# Side-chain swaps in a nanobody against a SLOG family protein

The starting design is a nanobody (VHH) modelled against a SLOG family protein from *Christensenella intestinihominis*, lying across a largely helical surface and an adjoining loop.

Target sequence: MKKYTCCFTGPGPERLPFSMTCRSLRRDFLYERILSAIVEKRKHDHCRTFLCGMDQGADLLCAQAVLELKEEFCASIRLACVLTYPGQAEDWPKKAREQYQSILERADRRIVLQDEETNGCLLAQKRFMIKRSSHLIAVSNGIYGGLPAYAVDYARKRGLSITVIEPALPSGHIL

Starting nanobody: QVQLQESGGGLVQAGGSLRLSCAASGNLFSLMIMGWYRQAPGKEREFVAAIFPNGDTLYADSVKGRFTISRDNAKNTVYLQMNSLKPEDTAVYYCASIVPGYWGQGTQVTVSS

Modelled complex:
Amino acid sequence: MKKYTCCFTGPGPERLPFSMTCRSLRRDFLYERILSAIVEKRKHDHCRTFLCGMDQGADLLCAQAVLELKEEFCASIRLACVLTYPGQAEDWPKKAREQYQSILERADRRIVLQDEETNGCLLAQKRFMIKRSSHLIAVSNGIYGGLPAYAVDYARKRGLSITVIEPALPSGHIL
Amino acid sequence: QVQLQESGGGLVQAGGSLRLSCAASGNLFSLMIMGWYRQAPGKEREFVAAIFPNGDTLYADSVKGRFTISRDNAKNTVYLQMNSLKPEDTAVYYCASIVPGYWGQGTQVTVSS
């Protein structure tokens, strides 16, 4: 039910302040904030279904966080992966493809929107998820344009509750 | 980088109570997800409870209603209040930081019939 559904949006790996392939304190802190945001939606907004577009970058962290909370922390939540087309990750680096495949094997649902890549399929994916959600968790620094910015604007116009997670550490924290 | 030290374990009769403490080093404690795990002899380590920076908690089904996790950010300490203890709660209990994955040395809890 839309009322209890949350979706994600976030940047590709090029806009993250850390490498997706190496563990780092910066990655760990973003991941912790994603875990906390998901639990907050579960405990305070009663969200049980989390939709993820499975894009390379922040989406994979979000999807992994849902699975960890479900599998290791008894959070009683589910992951639904919303894919643009079957070959969505075909051209990704090997490690990203492996993470993508591992997440898909553990997801509760897989929704494939179309048979082949088309112009605008990523935008259609974001709109599909947002139209079926009442909550959005967005990884964003508030400055970037592009697809994540469109997703946040669309969610705002549709009245979703929006939680923003900045990928960099809060001001005043030193690593 | 973060050191965790458990205390408060011991021997207790079934139906009794025990409170575990975990002291953490470092100035980032208030941002960390903290948890308790336990391991009985011959068994795999299992999740017991977690507490998030905003105070939200998650519990394993086997301990819900009996155990309470809490934190005191001013003292860099996590607690596990264990009530209505059963012999099957007998285990070494470990404090952990979840995301960096740091572990304490463990404290033994033994619940006698």

Numbering runs sequentially along each chain, without an antibody scheme. The nanobody's CDR1, CDR2 and CDR3 loops cover the target's helical stretch from D28 to H44, while its F47, A50, L58 and I98 gather around target F73.

All structures and binding effects here are computed estimates, untested by experiment. Each candidate is built from and compared with the reference, the best design so far.

## S30→R

Binder S30, in CDR1, has no steady target contact. With arginine, computed binding goes down. The new side chain only grazes target L175, apparently finding no partner for its charge.

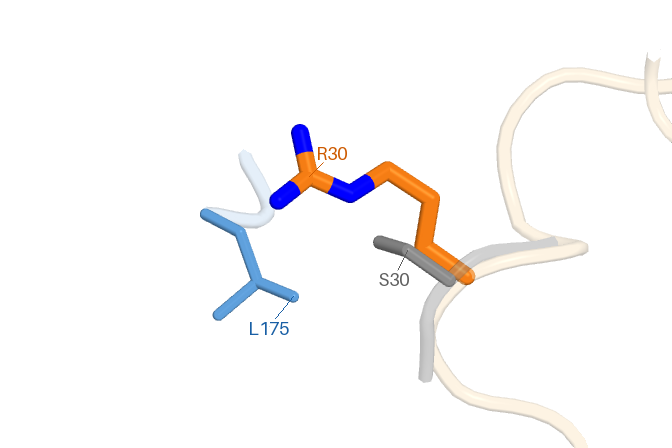
S30→R near target L175, with the old side chain gray, the new one orange and target residues blue. These views use one predicted model apiece and draw its polar contacts as dashes; only those that persist from model to model count as bonds in the text.

## F52→I and Y59→G

In CDR2, F52 rests on target L35, S36 and V39, while Y59 brushes C74. The pair is predicted to boost binding and becomes the reference.

I52 keeps S36 and V39, and G59 still brushes C74. Binder F47, N54 and D56 gain packing on target C74, E40 and H44 respectively, though D56 leaves V39. Smaller side chains may let the loop settle closer, but neither swap can be credited alone.

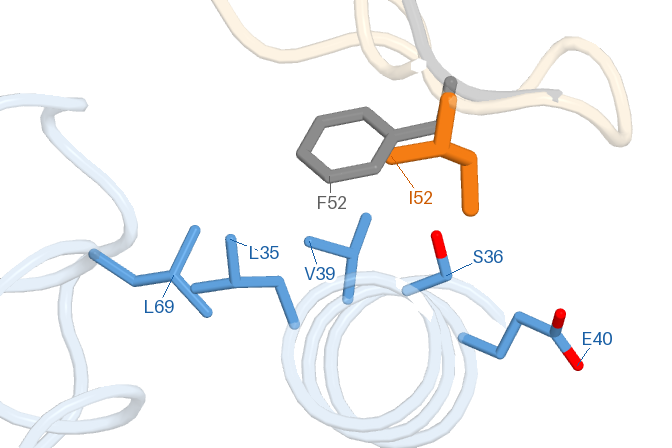
F52→I beside target L35, S36 and V39.

## L58→Y

L58, in CDR2, packs against target V39 and A75. Tyrosine is predicted to be severely damaging. No reliable bound arrangement emerges, perhaps because the ring is too bulky for this nonpolar spot.

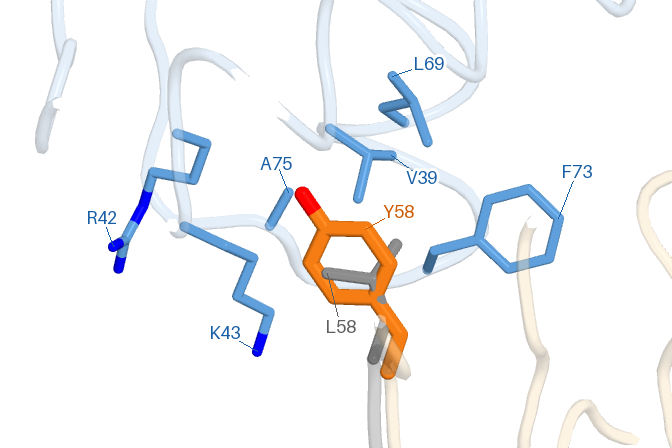
L58→Y among target V39, F73 and A75.

## S30→G and L31→Q

In CDR1, S30 makes no lasting contact and L31 leans on target H173. Predicted binding is essentially unchanged, so the reference stays. G30 remains free, Q31 skims target F29 and E32, and binder L28 and L58 lose H173 and V39 respectively. The H173 packing appears dispensable.

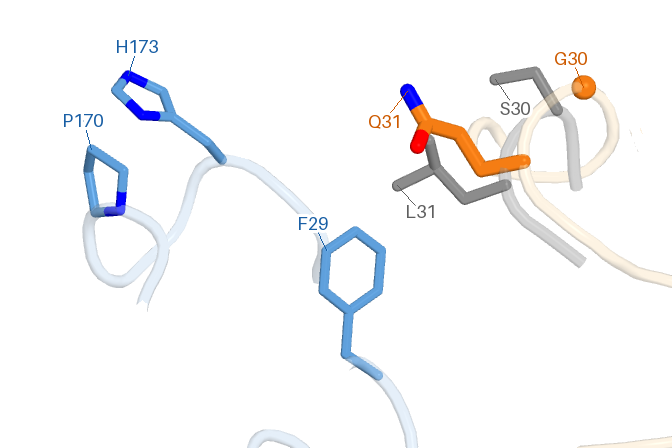
S30→G and L31→Q near target F29 and H173.

## L58→Q

Glutamine replaces the leucine lying against target V39 and A75. Computed binding goes down sharply. The complex cannot be modelled with confidence, plausibly because a polar amide suits these nonpolar neighbours poorly.

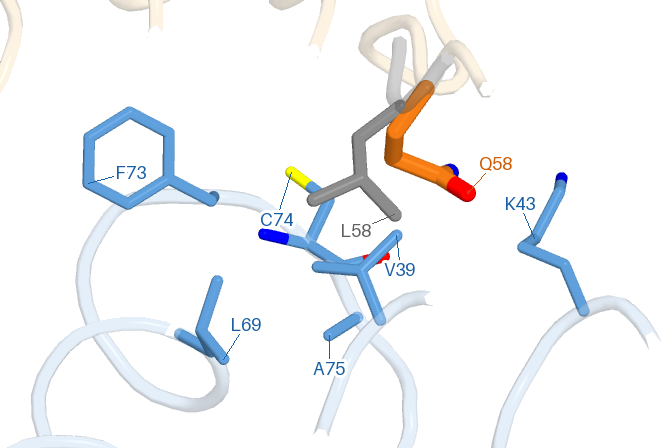
L58→Q laid onto the earlier design's pose, near target V39 and A75.

## G59→V and V99→I

G59 in CDR2 lightly touches target C74, and V99 in CDR3 sits against D28, Y31 and E32. Together the swaps reduce predicted binding. Both new residues keep the same partners, so the contacts neither explain the decline nor assign it to one swap.

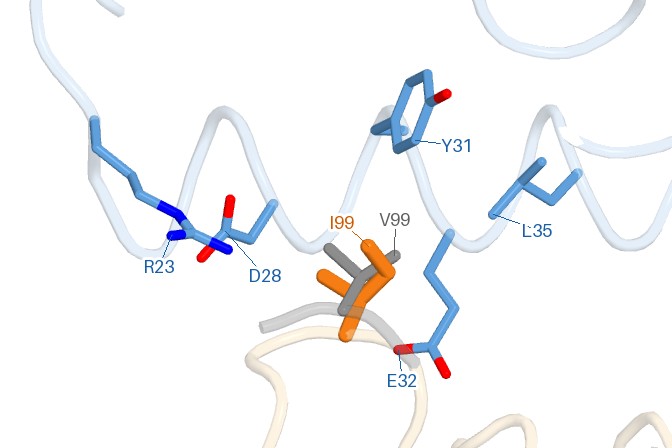
V99→I beside target D28, Y31 and E32.

## P53→L

P53, in CDR2, just reaches target S36. Leucine is predicted to diminish binding greatly.

L53 has no steady contact, binder L28 and L31 lose target H173, and N54 loses its packing on E40. Binder F29 instead meets target L25, F29 and L169. Proline restricts the backbone, so its removal may unsettle CDR2 and shift neighbouring CDR1.

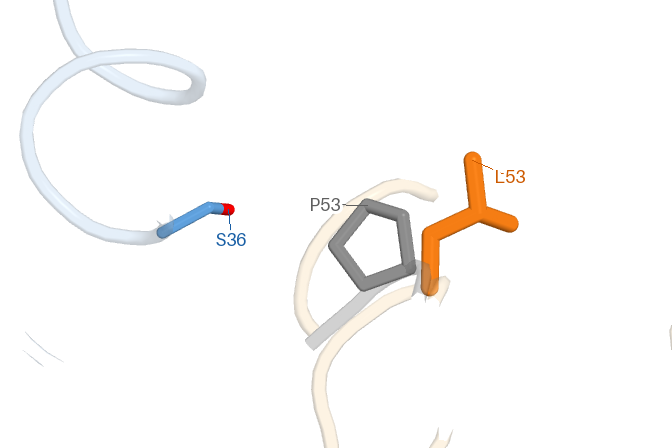
P53→L near target S36.

## V99→Y

Here V99, which contacts target D28, Y31 and E32, is swapped alone. Computed binding goes down. Tyrosine keeps those partners and adds a backbone hydrogen bond with E32, but binder F47 loses C74 and L58 loses V39. Accommodating the ring may disturb packing elsewhere.

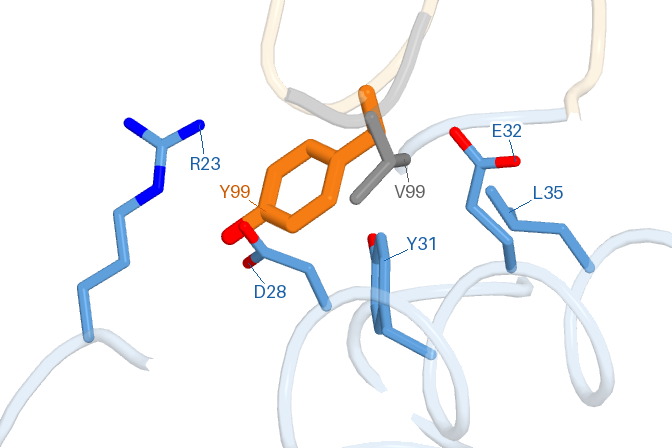
V99→Y against target D28, Y31 and E32.

## L58→D

Aspartate takes leucine's place against target V39 and A75. Predicted binding is drastically reduced. The model finds no dependable placement, consistent with the cost of burying a charge among nonpolar groups.

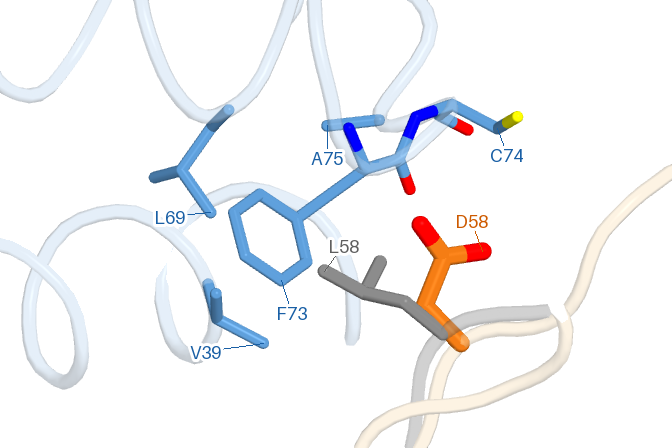
L58→D laid onto the earlier design's pose, near target V39 and A75.

## S30→I and T57→K

S30 in CDR1 has no steady partner, while T57 in CDR2 makes a backbone hydrogen bond with target K43. The combination is predicted to be highly damaging.

I30 stays free and K57 keeps the bond. Binder L58 gains F73, but L31 loses H173 and F47 loses C74. Lysine near the target's positive K43 could be unfavourable, though the two swaps cannot be separated.

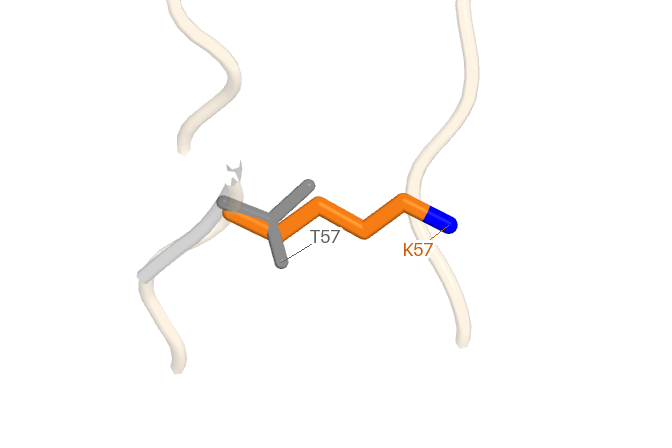
T57→K, with no target residue close enough to draw.

## L31→E

Binder L31 rests on target H173. Glutamate is predicted to be tolerated, with no clear gain, and is not kept. A hydrogen bond to H173 replaces the packing, apparently an even trade.

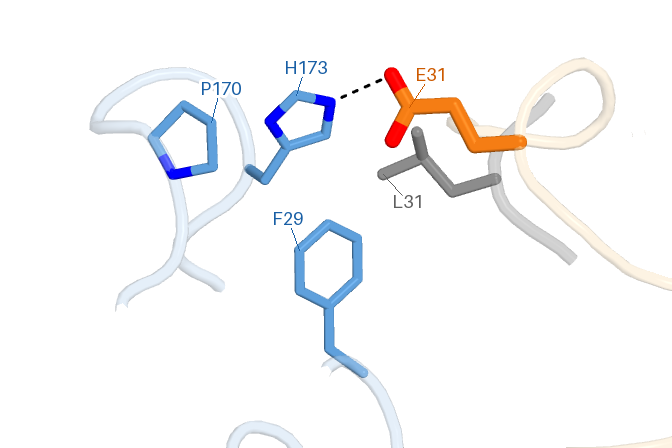
L31→E near target F29 and H173.

## I33→M

I33, in CDR1, packs on target E32 and L35 and makes a backbone hydrogen bond with E32. With methionine, computed binding goes up, and this candidate becomes the reference.

M33 keeps the bond and L35 and now reaches F73, although both it and binder V99 lose packing on E32. The longer, flexible side chain probably helps by bridging two hydrophobic residues, one on the helix and one on the loop.

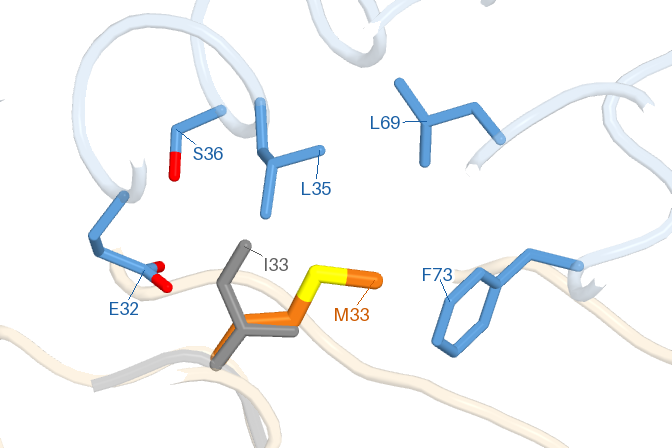
I33→M among target E32, L35 and F73.

## G101→R

G101, in CDR3, makes only glancing contact with target R23. Arginine is predicted to be advantageous and is carried forward.

R101 forms salt bridges with target E68 and E72, and binder framework residue Y37 now packs on and hydrogen-bonds to E72. The likely benefit is a long, positive side chain reaching an acidic pair that glycine could not engage.

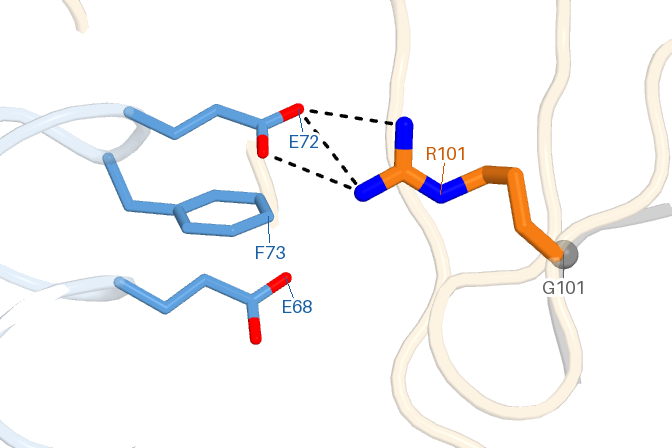
G101→R beside target E68 and E72.

## L58→F

In the updated reference, L58 still lies against target V39 and A75. Phenylalanine is predicted to diminish binding steeply.

F58 holds V39 and trades A75 for F73, while binder M33 loses L35 and F47 loses C74. Since tyrosine, glutamine and aspartate also fare badly, the site seems to need both leucine's shape and its nonpolar character.

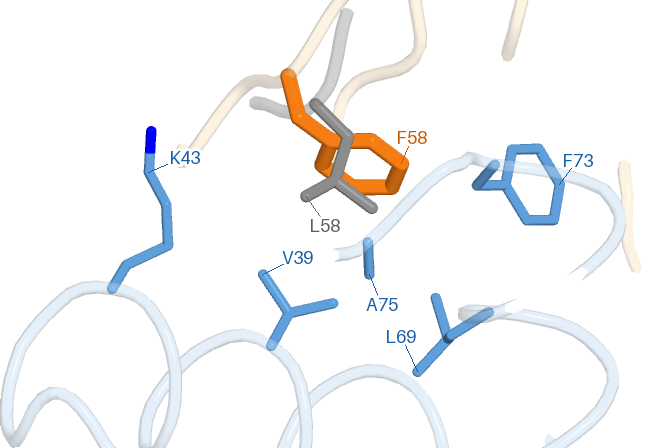
L58→F among target V39, F73 and A75.

## T57→Y

Binder T57 bonds to target K43 through the backbone. Tyrosine leaves predicted binding about level and is not adopted. The bond survives, as expected of one that needs no particular side chain. Binder Y37 loses its E72 contacts and N54 its hydrogen bond to E40, without evident cost.

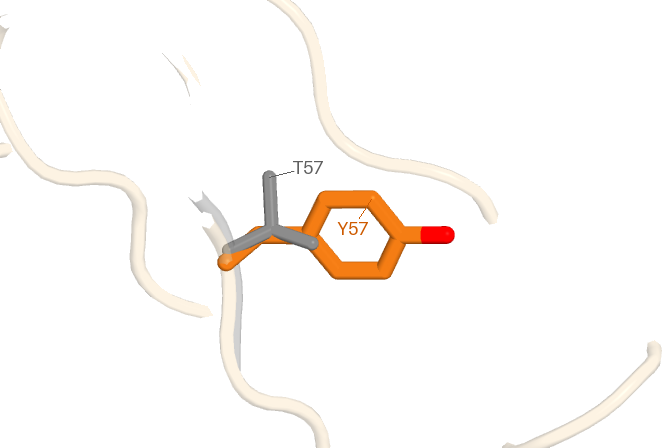
T57→Y, with no target residue near enough to show.

## I52→V

Binder I52 covers target S36 and V39. Valine is predicted to be tolerated without improvement, and isoleucine stays. V52 keeps both partners, although binder N54 loses E40. A slightly smaller branched side chain seems sufficient here.

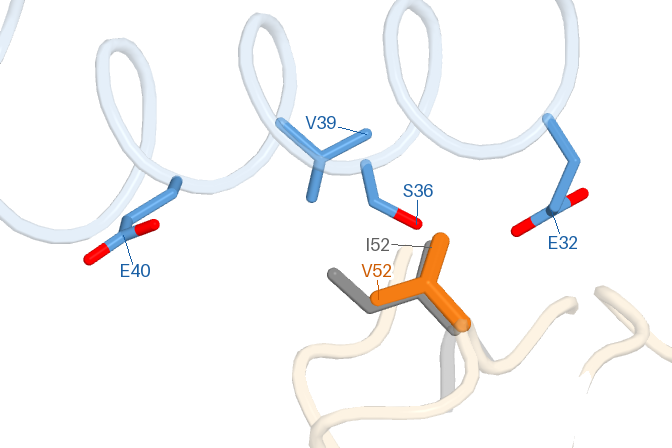
I52→V beside target S36, V39 and E40.

## L31→S

Binder L31 now packs against target F29 and H173. With serine, computed binding hardly moves, and the reference stands. S31 merely skims E32, again suggesting that leucine's packing here contributes little.

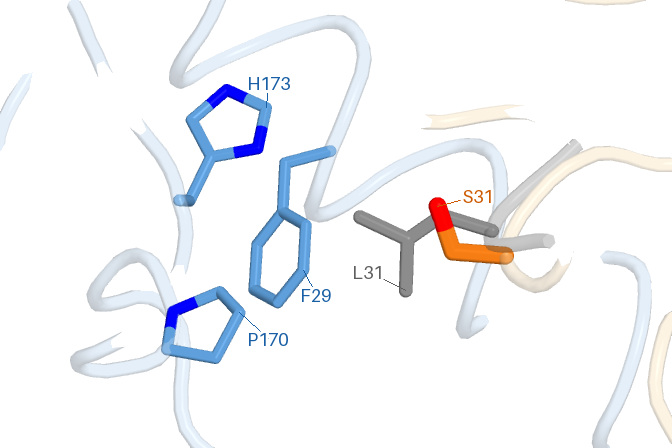
L31→S near target F29 and H173.

## I52→G and I98→L

I52 in CDR2 contacts target S36 and V39, and I98 in CDR3 contacts F73. Predicted binding is greatly reduced. No trustworthy complex is obtained. Glycine removes a packing side chain and leucine changes the branching beside F73, so either or both could be responsible.

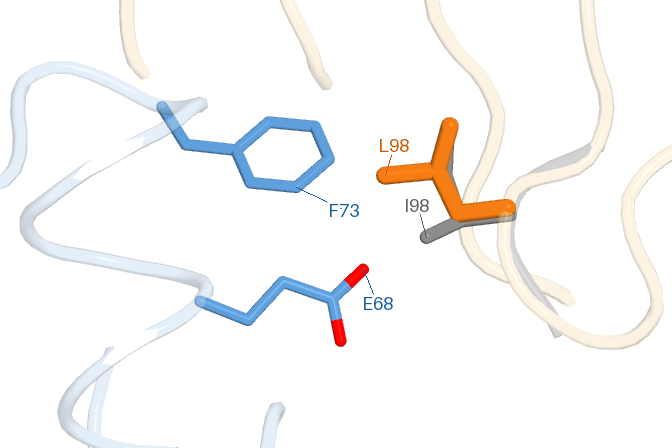
I98→L laid onto the earlier design's pose, near target E68 and F73.

## The final design: F52→I, Y59→G, I33→M and G101→R

The best design overall carries these swaps. Its predicted binding is greatly improved over the start, and its interface is modelled with confidence.

Final nanobody: QVQLQESGGGLVQAGGSLRLSCAASGNLFSLMMMGWYRQAPGKEREFVAAIIPNGDTLGADSVKGRFTISRDNAKNTVYLQMNSLKPEDTAVYYCASIVPRYWGQGTQVTVSS

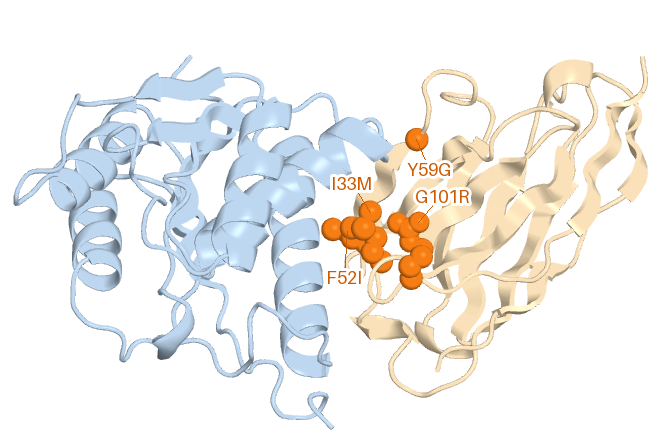
The final complex, with the target pale blue, the binder pale orange and side chains that differ from the start as orange spheres.

## What the target wants from a binder

The predictions favor a closely fitted hydrophobic centre over target L35, V39, F73 and A75. On the binder, this means leucine at 58, flexible methionine at 33 and a compact branched residue at 52, with F47, A50 and I98 around target F73. Glycine at 59 is favored only in combination with I52. Proline is preferred at 53, and valine at 99 against target D28 and Y31.

Around this centre, the models favor arginine at binder 101, facing target E68 and E72. Binder Y37, N54 and D56 hydrogen-bond to target E72, E40 and H44 respectively, though the Y37 and N54 bonds can lapse with little predicted effect. Binder 31 accepts varied side chains, and 57 accepts tyrosine while keeping its backbone bond with K43.

The predictions argue against aromatic, polar or charged replacements at binder 58, leucine at 53, tyrosine at 99 and arginine at 30. They also disfavor the pairs V59 with I99, I30 with K57, and G52 with L98. Added bulk appears useful where it reaches a complementary partner while leaving the central packing intact.